Biochemist: Our target is a carbohydrate-binding protein from a Bacillota bacterium, possibly one domain of it. Its sequence: MQDVFVDGRIAVKPMPVYQGRRATVKYKGLLAQSGAQKVYMHVGYGQDWKNSTDIPMSYVGGQCWQTDVTIDGTDRLNFCFRDNGGNWDNNWGMNWAVEIL
The binder is a nanobody, numbered straight along its chain. The starting design: QVQLQESGGGLVQAGGSLRLSCAASGRISSIAYMGWFRQAPGKEREFVAAVRWSSGRTYYADSVKGRFTISRDNAKNTVFLQMNSLKPEDTAVYYCAGKRKIYYPSGEGDSAYWGKGTQVTVSS

In silico complex, binder last:
Amino acid sequence: MQDVFVDGRIAVKPMPVYQGRRATVKYKGLLAQSGAQKVYMHVGYGQDWKNSTDIPMSYVGGQCWQTDVTIDGTDRLNFCFRDNGGNWDNNWGMNWAVEIL
Amino acid sequence: QVQLQESGGGLVQAGGSLRLSCAASGRISSIAYMGWFRQAPGKEREFVAAVRWSSGRTYYADSVKGRFTISRDNAKNTVFLQMNSLKPEDTAVYYCAGKRKIYYPSGEGDSAYWGKGTQVTVSS
Repeated sequence: MQDVFVDGRIAVKPMPVYQGRRATVKYKGLLAQSGAQKVYMHVGYGQDWKNSTDIPMSYVGGQCWQTDVTIDGTDRLNFCFRDNGGNWDNNWGMNWAVEIL
Repeated sequence: QVQLQESGGGLVQAGGSLRLSCAASGRISSIAYMGWFRQAPGKEREFVAAVRWSSGRTYYADSVKGRFTISRDNAKNTVFLQMNSLKPEDTAVYYCAGKRKIYYPSGEGDSAYWGKGTQVTVSS
């Protein structure tokens, strides 16, 4: 199946995501296109980013990074990305979010 | 403190072209990227294109790749969006944005700067 990238930067599968289940996240945004050597997905739950953590992503070719995320919270999954050099891609301050069912 | 002012929006027929401009003033040294987002009525604001200020490297949403070109004029602190082969689905308010250098996300958006927007309407 072909991945669906929202605006060419991220894909989340499945959509919607479910509490206690896994989702695969792919990233082709600014850090990937800038040649980052390592990319981490920064995640948190709800409006205040509860239980935040950094998940190392794997390079999968084509300037694309991927990881699985176990959905360990409720409300919504918020996320952005960082590299190993202190650079962040937080979607210009808007971050990304998906609803958790 | 950065002010962003868009210009160049308007009404254009499908297949036509428009060129948007965004002039930045104030503490522009704090800006790492300049870019464009758009928002159609009832939809979320979506990424269109960006340029990394230090290198000139460009980035595009898949929906506009090949049709839109972002460019910059460092001397004038201005970014441009050349929009060709416009389609009715490109109709939106287009926002200029300046992405600050970021050290840590706090759960709120970073101190990105946003213009007030310019309307682009593409008629069929």
How does it sit?

Structural biologist: Mostly around one target tryptophan, W92, in a surface loop. The binder's Y33 (CDR1), A50 (CDR2), A97, K99 and A112 (CDR3), and framework F37 and W114 all lie against it. Binder Y33 and Y59 also cover L30 on a target helix, while F47 and A61 sit by D7. All of this is computed: the structures are models, and each verdict on binding comes from a predicted score for the interface, not from an experiment.

Biochemist: The first step is E to R at position 108, in CDR3. The glutamate makes only slight contact with the target's N95.

Structural biologist: With arginine, the design is more likely to bind, by the model, so R108 joins the working design. The new side chain lies against target H42 and W49, and its backbone hydrogen-bonds to N95. Nearby, the backbone of binder G107 gains a bond to N90. Probably the longer arginine reaches aromatic surface that glutamate leaves uncovered.

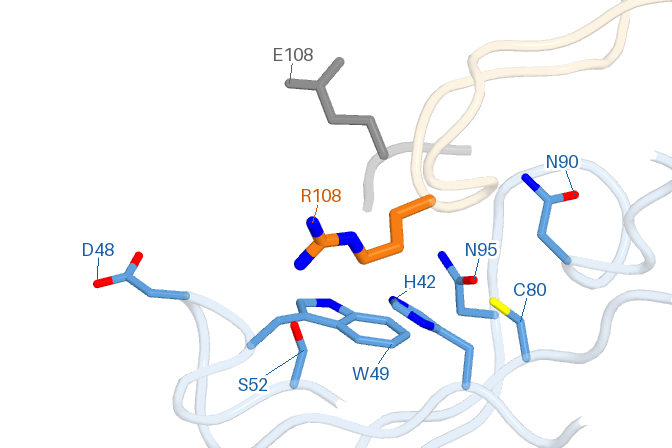
E to R at position 108, with the old side chain in gray, the new one in orange and target residues including H42, W49, N90 and N95 in blue. Throughout, dashed lines are the polar contacts of just the one model drawn; the discussion ignores those that don't recur across predictions.

Biochemist: Next, K to M at position 99, also in CDR3. The lysine lies on L30 and W92, and its side chain hydrogen-bonds to the backbone of W88.

Structural biologist: The model sees about the same likelihood of binding, so the working design keeps K99. Methionine holds on to W92 but loses L30 and the bond to W88. Its greasy contact with the tryptophan may roughly make up for that.

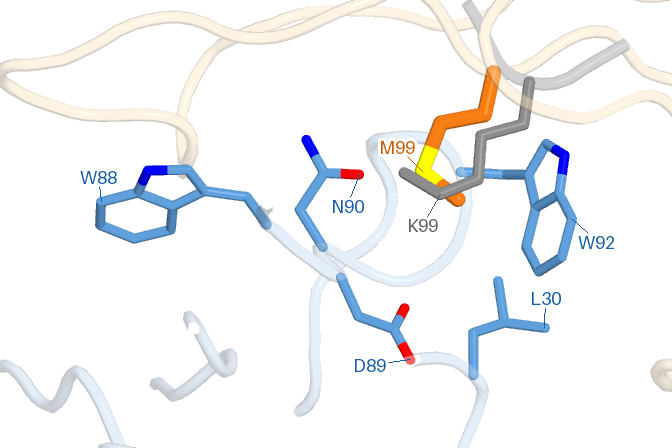
K to M at position 99, near target L30, W88 and W92.

Biochemist: Now three changes at once: Y to R at position 59 in CDR2, and S to N at 106 and G to N at 107 in CDR3. Y59 covers L30 and Q33, S106 grazes H42 and W88, and the backbone of G107 bonds to N90.

Structural biologist: This one is far less likely to bind, by the model, and is dropped. The predicted pose is too uncertain to read new contacts from. Arginine is a doubtful replacement for an aromatic ring over L30, but the three changes can't be separated.

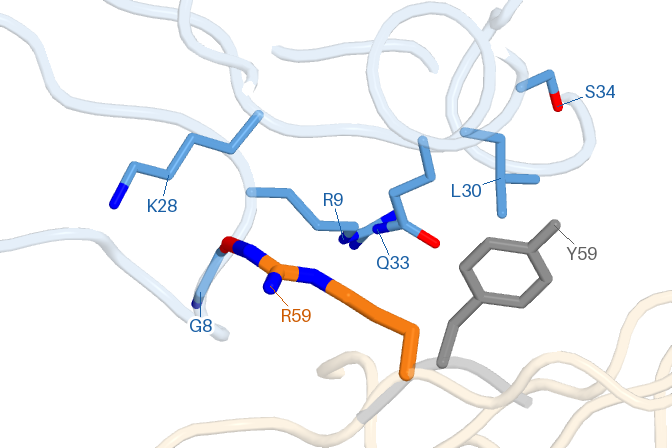
Y to R at position 59, near target R9, L30, Q33 and S34.

Biochemist: The next step stays in CDR3: P to V at 105, G to W at 107 and R to F at 108. P105 grazes W88, G107 has its backbone bond to N90, and R108 covers H42 and W49.

Structural biologist: Binding is again much less likely, by the model, and the working design stands. There is no reliable pose. Tryptophan is a very large replacement for a glycine that sits close to the target, so crowding is possible, though any of the three could be to blame.

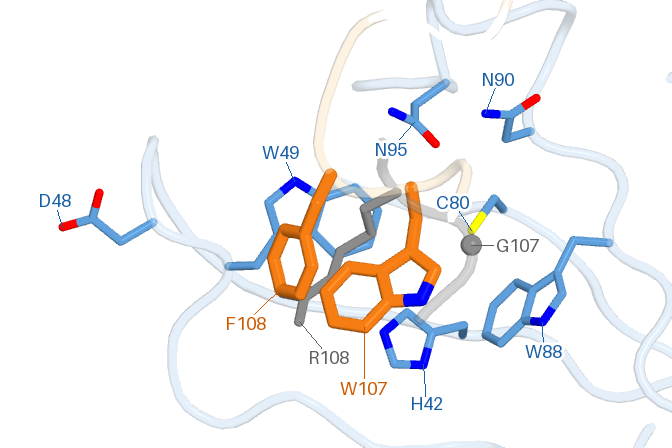
R to F at position 108 and G to W at 107, near target H42, W49, W88 and N90.

Biochemist: A single change follows: A to M at position 97, at the base of CDR3, where the alanine rests on W92.

Structural biologist: By the model, the design becomes far less likely to bind, and A97 stays. The pose can't be trusted, but here only one residue differs. The likely reason is size: methionine needs room that a small alanine does not.

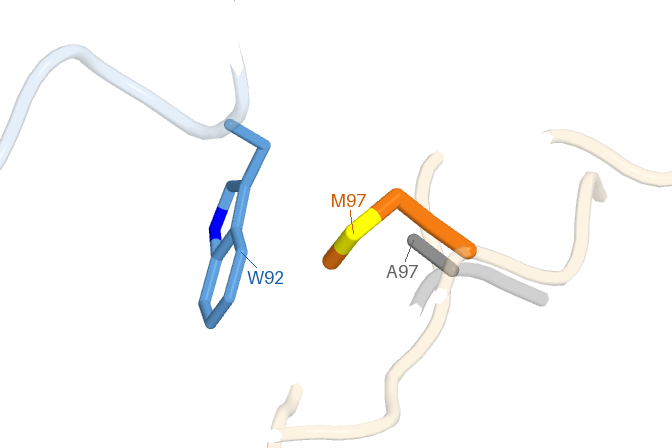
A to M at position 97, beside target W92.

Biochemist: Then K to E at 99, R to S at 108 and G to S at 109, all in CDR3. K99 and R108 have the contacts we've described, and G109 lies just within reach of N90.

Structural biologist: The trio is less likely to bind, by the model, and is not kept. The new contacts are unclear. Serine is too short to cover H42 and W49 as arginine does, which may contribute, but the blame is shared among three changes.

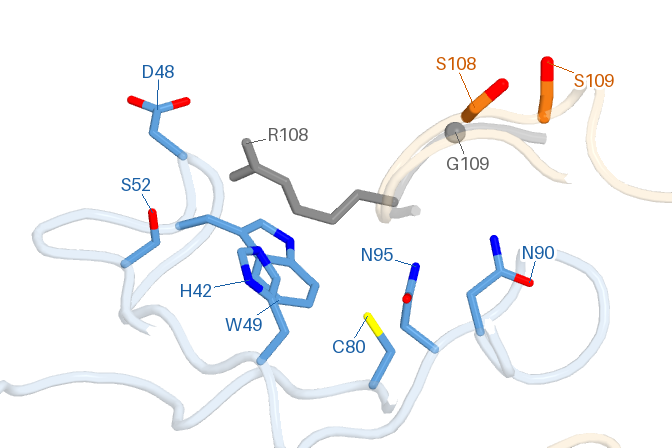
R to S at position 108 and G to S at 109, with the variant laid onto the earlier design's pose, near target H42, W49, N90 and N95.

Biochemist: Another CDR3 set: G to R at 98, Y to M at 103 and G to D at 107. G98 grazes W92, Y103 has no lasting contact with the target, and G107 bonds to N90 through its backbone.

Structural biologist: It is far less likely to bind, by the model, so nothing carries forward. With no dependable pose, the contacts can't say which change matters most. Two glycines have given way to bulkier, charged residues, and that may be the trouble.

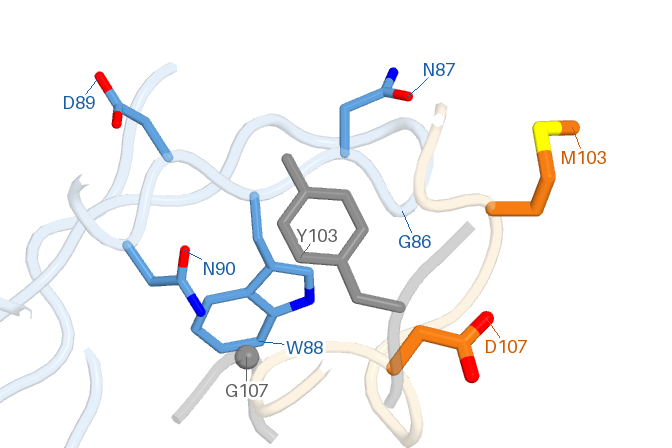
Y to M at position 103 and G to D at 107, with the variant laid onto the earlier design's pose, near target W88, D89 and N90.

Biochemist: Now one change in each loop: Y to R at 33 in CDR1, R to S at 57 in CDR2 and G to D at 107 in CDR3. In the working design Y33 covers L30 and W92 and hydrogen-bonds to S34, while R57 only skims Q33 and Q63.

Structural biologist: The model makes this much less likely to bind, and the working design is unchanged. The pose is unreliable. Putting a charge where Y33 meets L30 and W92 is a plausible cost, but the step doesn't test S57 or D107 separately.

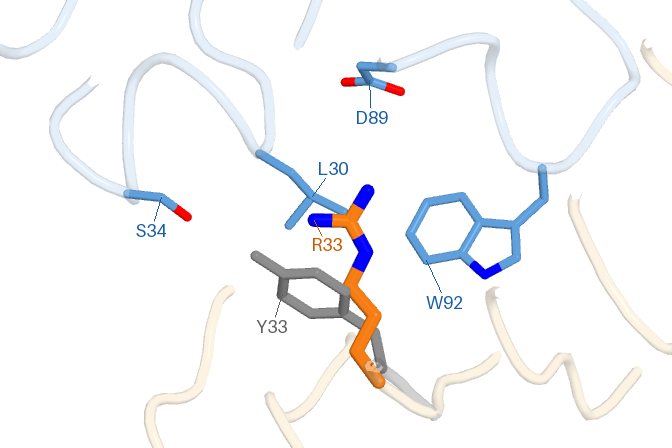
Y to R at position 33, with the variant laid onto the earlier design's pose, near target L30, S34, D89 and W92.

Biochemist: Position 33 again, Y to N, together with Y to R at 59 and K to R at 99. All three old side chains touch L30.

Structural biologist: Binding is far less likely, by the model, and the originals stay. No new contact can be read with confidence. Two aromatic rings are lost over a greasy patch at once, which probably hurts, though their shares can't be told apart.

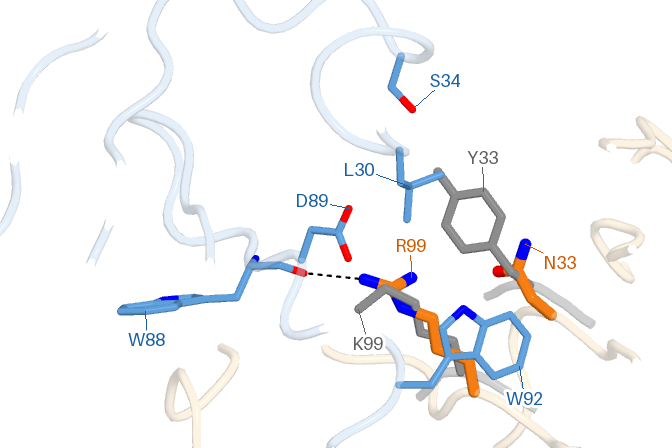
K to R at position 99 and Y to N at 33, near target L30, S34, W88 and W92.

Biochemist: Back to position 108, alone: R to K. The arginine covers H42 and W49, and its backbone bonds to N95.

Structural biologist: Lysine is less likely to bind, by the model, so R108 remains. It keeps the positive charge but makes no lasting contact with the target, and G107's backbone bond to N90 goes too. Charge alone, then, doesn't seem to be what makes arginine useful here.

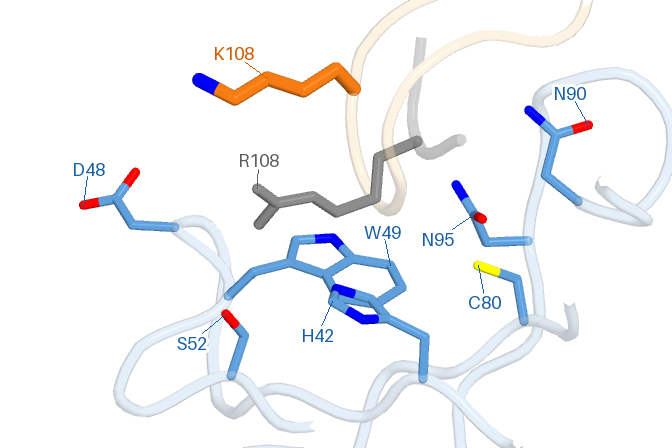
R to K at position 108, near target H42, W49, N90 and N95.

Biochemist: Next, Y to V at 33, Y to W at 103 and S to I at 106. Y33 has its contacts with L30, W92 and S34, Y103 has none that last, and S106 grazes H42 and W88.

Structural biologist: The combination is less likely to bind, by the model, and is set aside. Its pose is unclear. Valine is greasy but small and has no ring to lay on W92, which may matter, but the other two changes muddy the reading.

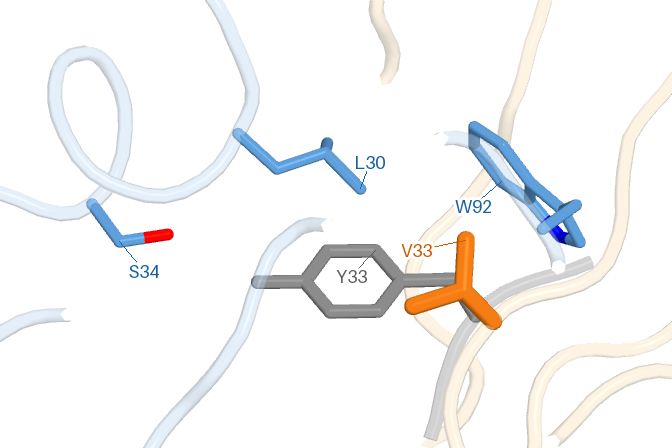
Y to V at position 33, near target L30, S34 and W92.

Biochemist: One change now: A to T at position 112, late in CDR3, where the alanine sits against W92.

Structural biologist: By the model, binding becomes far less likely, and A112 is kept. There is no trustworthy pose to inspect. Threonine is both bulkier and more polar than alanine, and either could be unwelcome against the tryptophan.

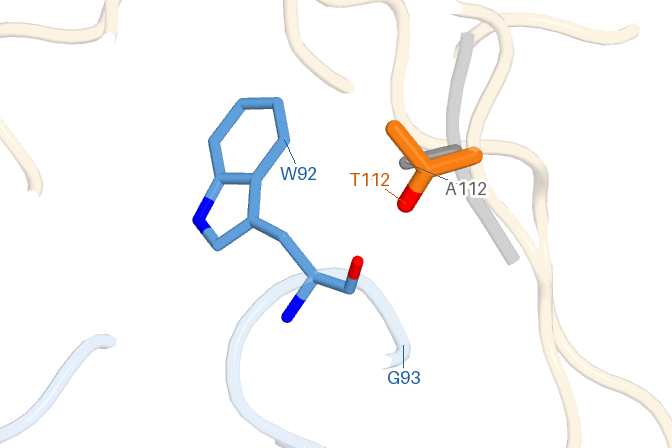
A to T at position 112, near target W92 and G93.

Biochemist: Then Y to D at position 59, by itself. The tyrosine covers L30 and Q33.

Structural biologist: Aspartate is less likely to bind, by the model, and Y59 stays. The new side chain does hydrogen-bond to Q33, and neighboring R57 now rests on Q33 as well, but the contact with L30 is gone. A charged group is probably a poor partner for that leucine.

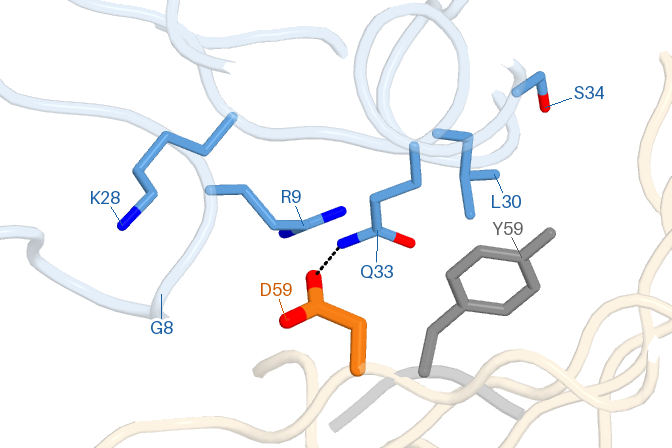
Y to D at position 59, near target R9, L30, Q33 and S34.

Biochemist: The next step combines Y to F at 33, Y to V at 59 and K to Q at 99. The old residues share L30, Y33 also bonds to S34, and K99 bonds to the backbone of W88.

Structural biologist: This is far more likely to bind, by the model, and all three changes enter the working design. F33 covers L30, W92 and D89 but gives up the bond to S34. V59 rests on R9 and L30. The Q99 side chain hydrogen-bonds to the backbones of W88 and W92. Elsewhere, R52 reaches S34, R57 rests on Q33, and A97's backbone bonds to W92, while W114 lets go of W92. Perhaps less polar side chains suit the L30 patch, but no single change can claim the gain.

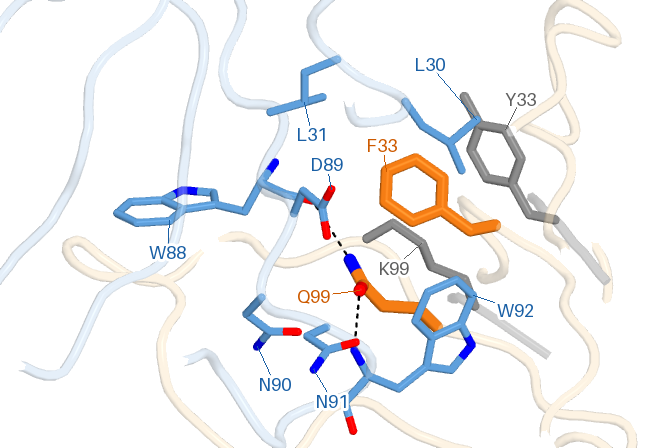
K to Q at position 99 and Y to F at 33, near target L30, W88, D89 and W92.

Biochemist: Position 33 once more, now F to L. The phenylalanine covers L30, D89 and W92.

Structural biologist: Leucine makes binding far less likely, by the model, so F33 stays. It still touches L30 and W92, and Q99 gains a bond to N90. But D89 is lost, along with R52's contact with S34, R57's with Q33 and A97's backbone bond to W92. Leucine is greasy too, so the missing aromatic ring is the likely difference.

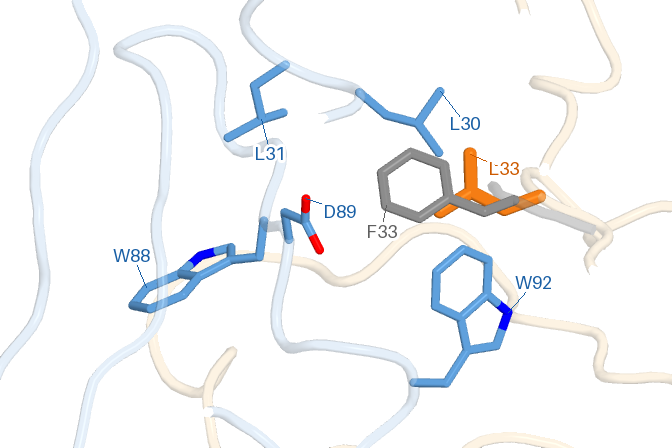
F to L at position 33, near target L30, D89 and W92.

Biochemist: And R to S at position 57 in CDR2, this time alone. The arginine rests on Q33.

Structural biologist: Serine is more likely to bind, by the model, and S57 joins the working design. Its side chain hydrogen-bonds to the backbone of Q33, and it also touches S34. A small polar group may simply fit this polar end of the helix better than a long charged one.

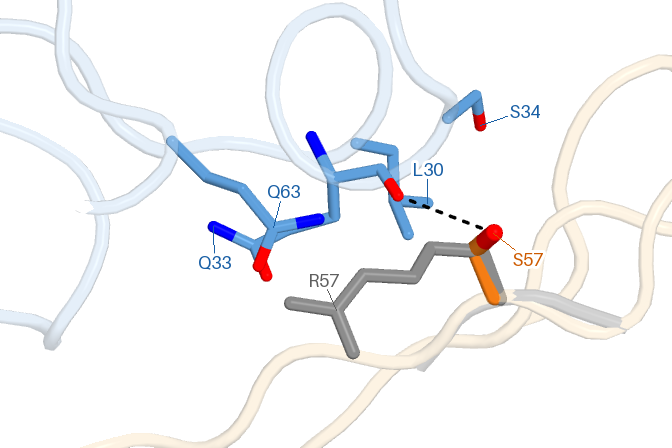
R to S at position 57, near target L30, Q33, S34 and Q63.

Biochemist: So which design finishes best overall?

Structural biologist: This last one, carrying F33, S57, V59, Q99 and R108. It is far more likely to bind than the starting design, by the model, and its predicted pose is confident. Its sequence: QVQLQESGGGLVQAGGSLRLSCAASGRISSIAFMGWFRQAPGKEREFVAAVRWSSGSTVYADSVKGRFTISRDNAKNTVFLQMNSLKPEDTAVYYCAGQRKIYYPSGRGDSAYWGKGTQVTVSS

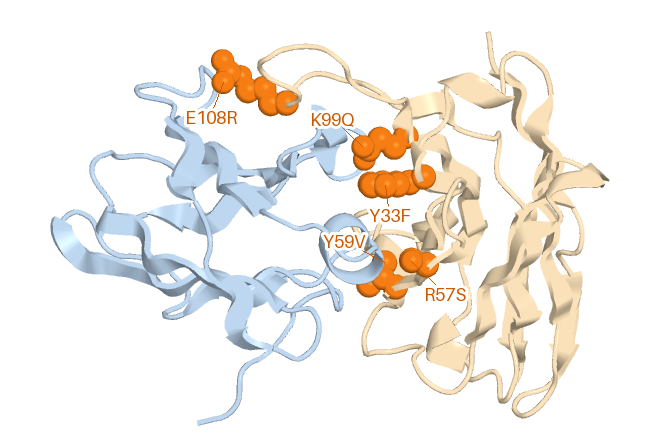
The whole final complex, with the target in pale blue, the binder in pale orange and the side chains that differ from the start as orange spheres.

Biochemist: What does this target want from a binder, then?

Structural biologist: The predictions favor a snug, mostly greasy fit around W92 and L30, with polar contacts at the edges. At 33 they favor an aromatic: leucine alone fails badly, and arginine, asparagine and valine all sit in losing combinations. At 97 and 112, beside W92, keep alanine, since the one larger residue tried at each is predicted to do much worse.

Biochemist: And around those?

Structural biologist: At 59, avoid aspartate, and probably arginine. Valine belongs to the best design, but it was never tested apart from its partners. The same caution applies to glutamine at 99, where lysine and methionine come out about even. At 57, serine suits Q33 and S34 in the later design. At 108, arginine is favored over glutamate and lysine, covering H42 and W49. Leave G107 alone as well: its backbone bonds to N90, and every replacement sits in a losing combination, though none was tried singly.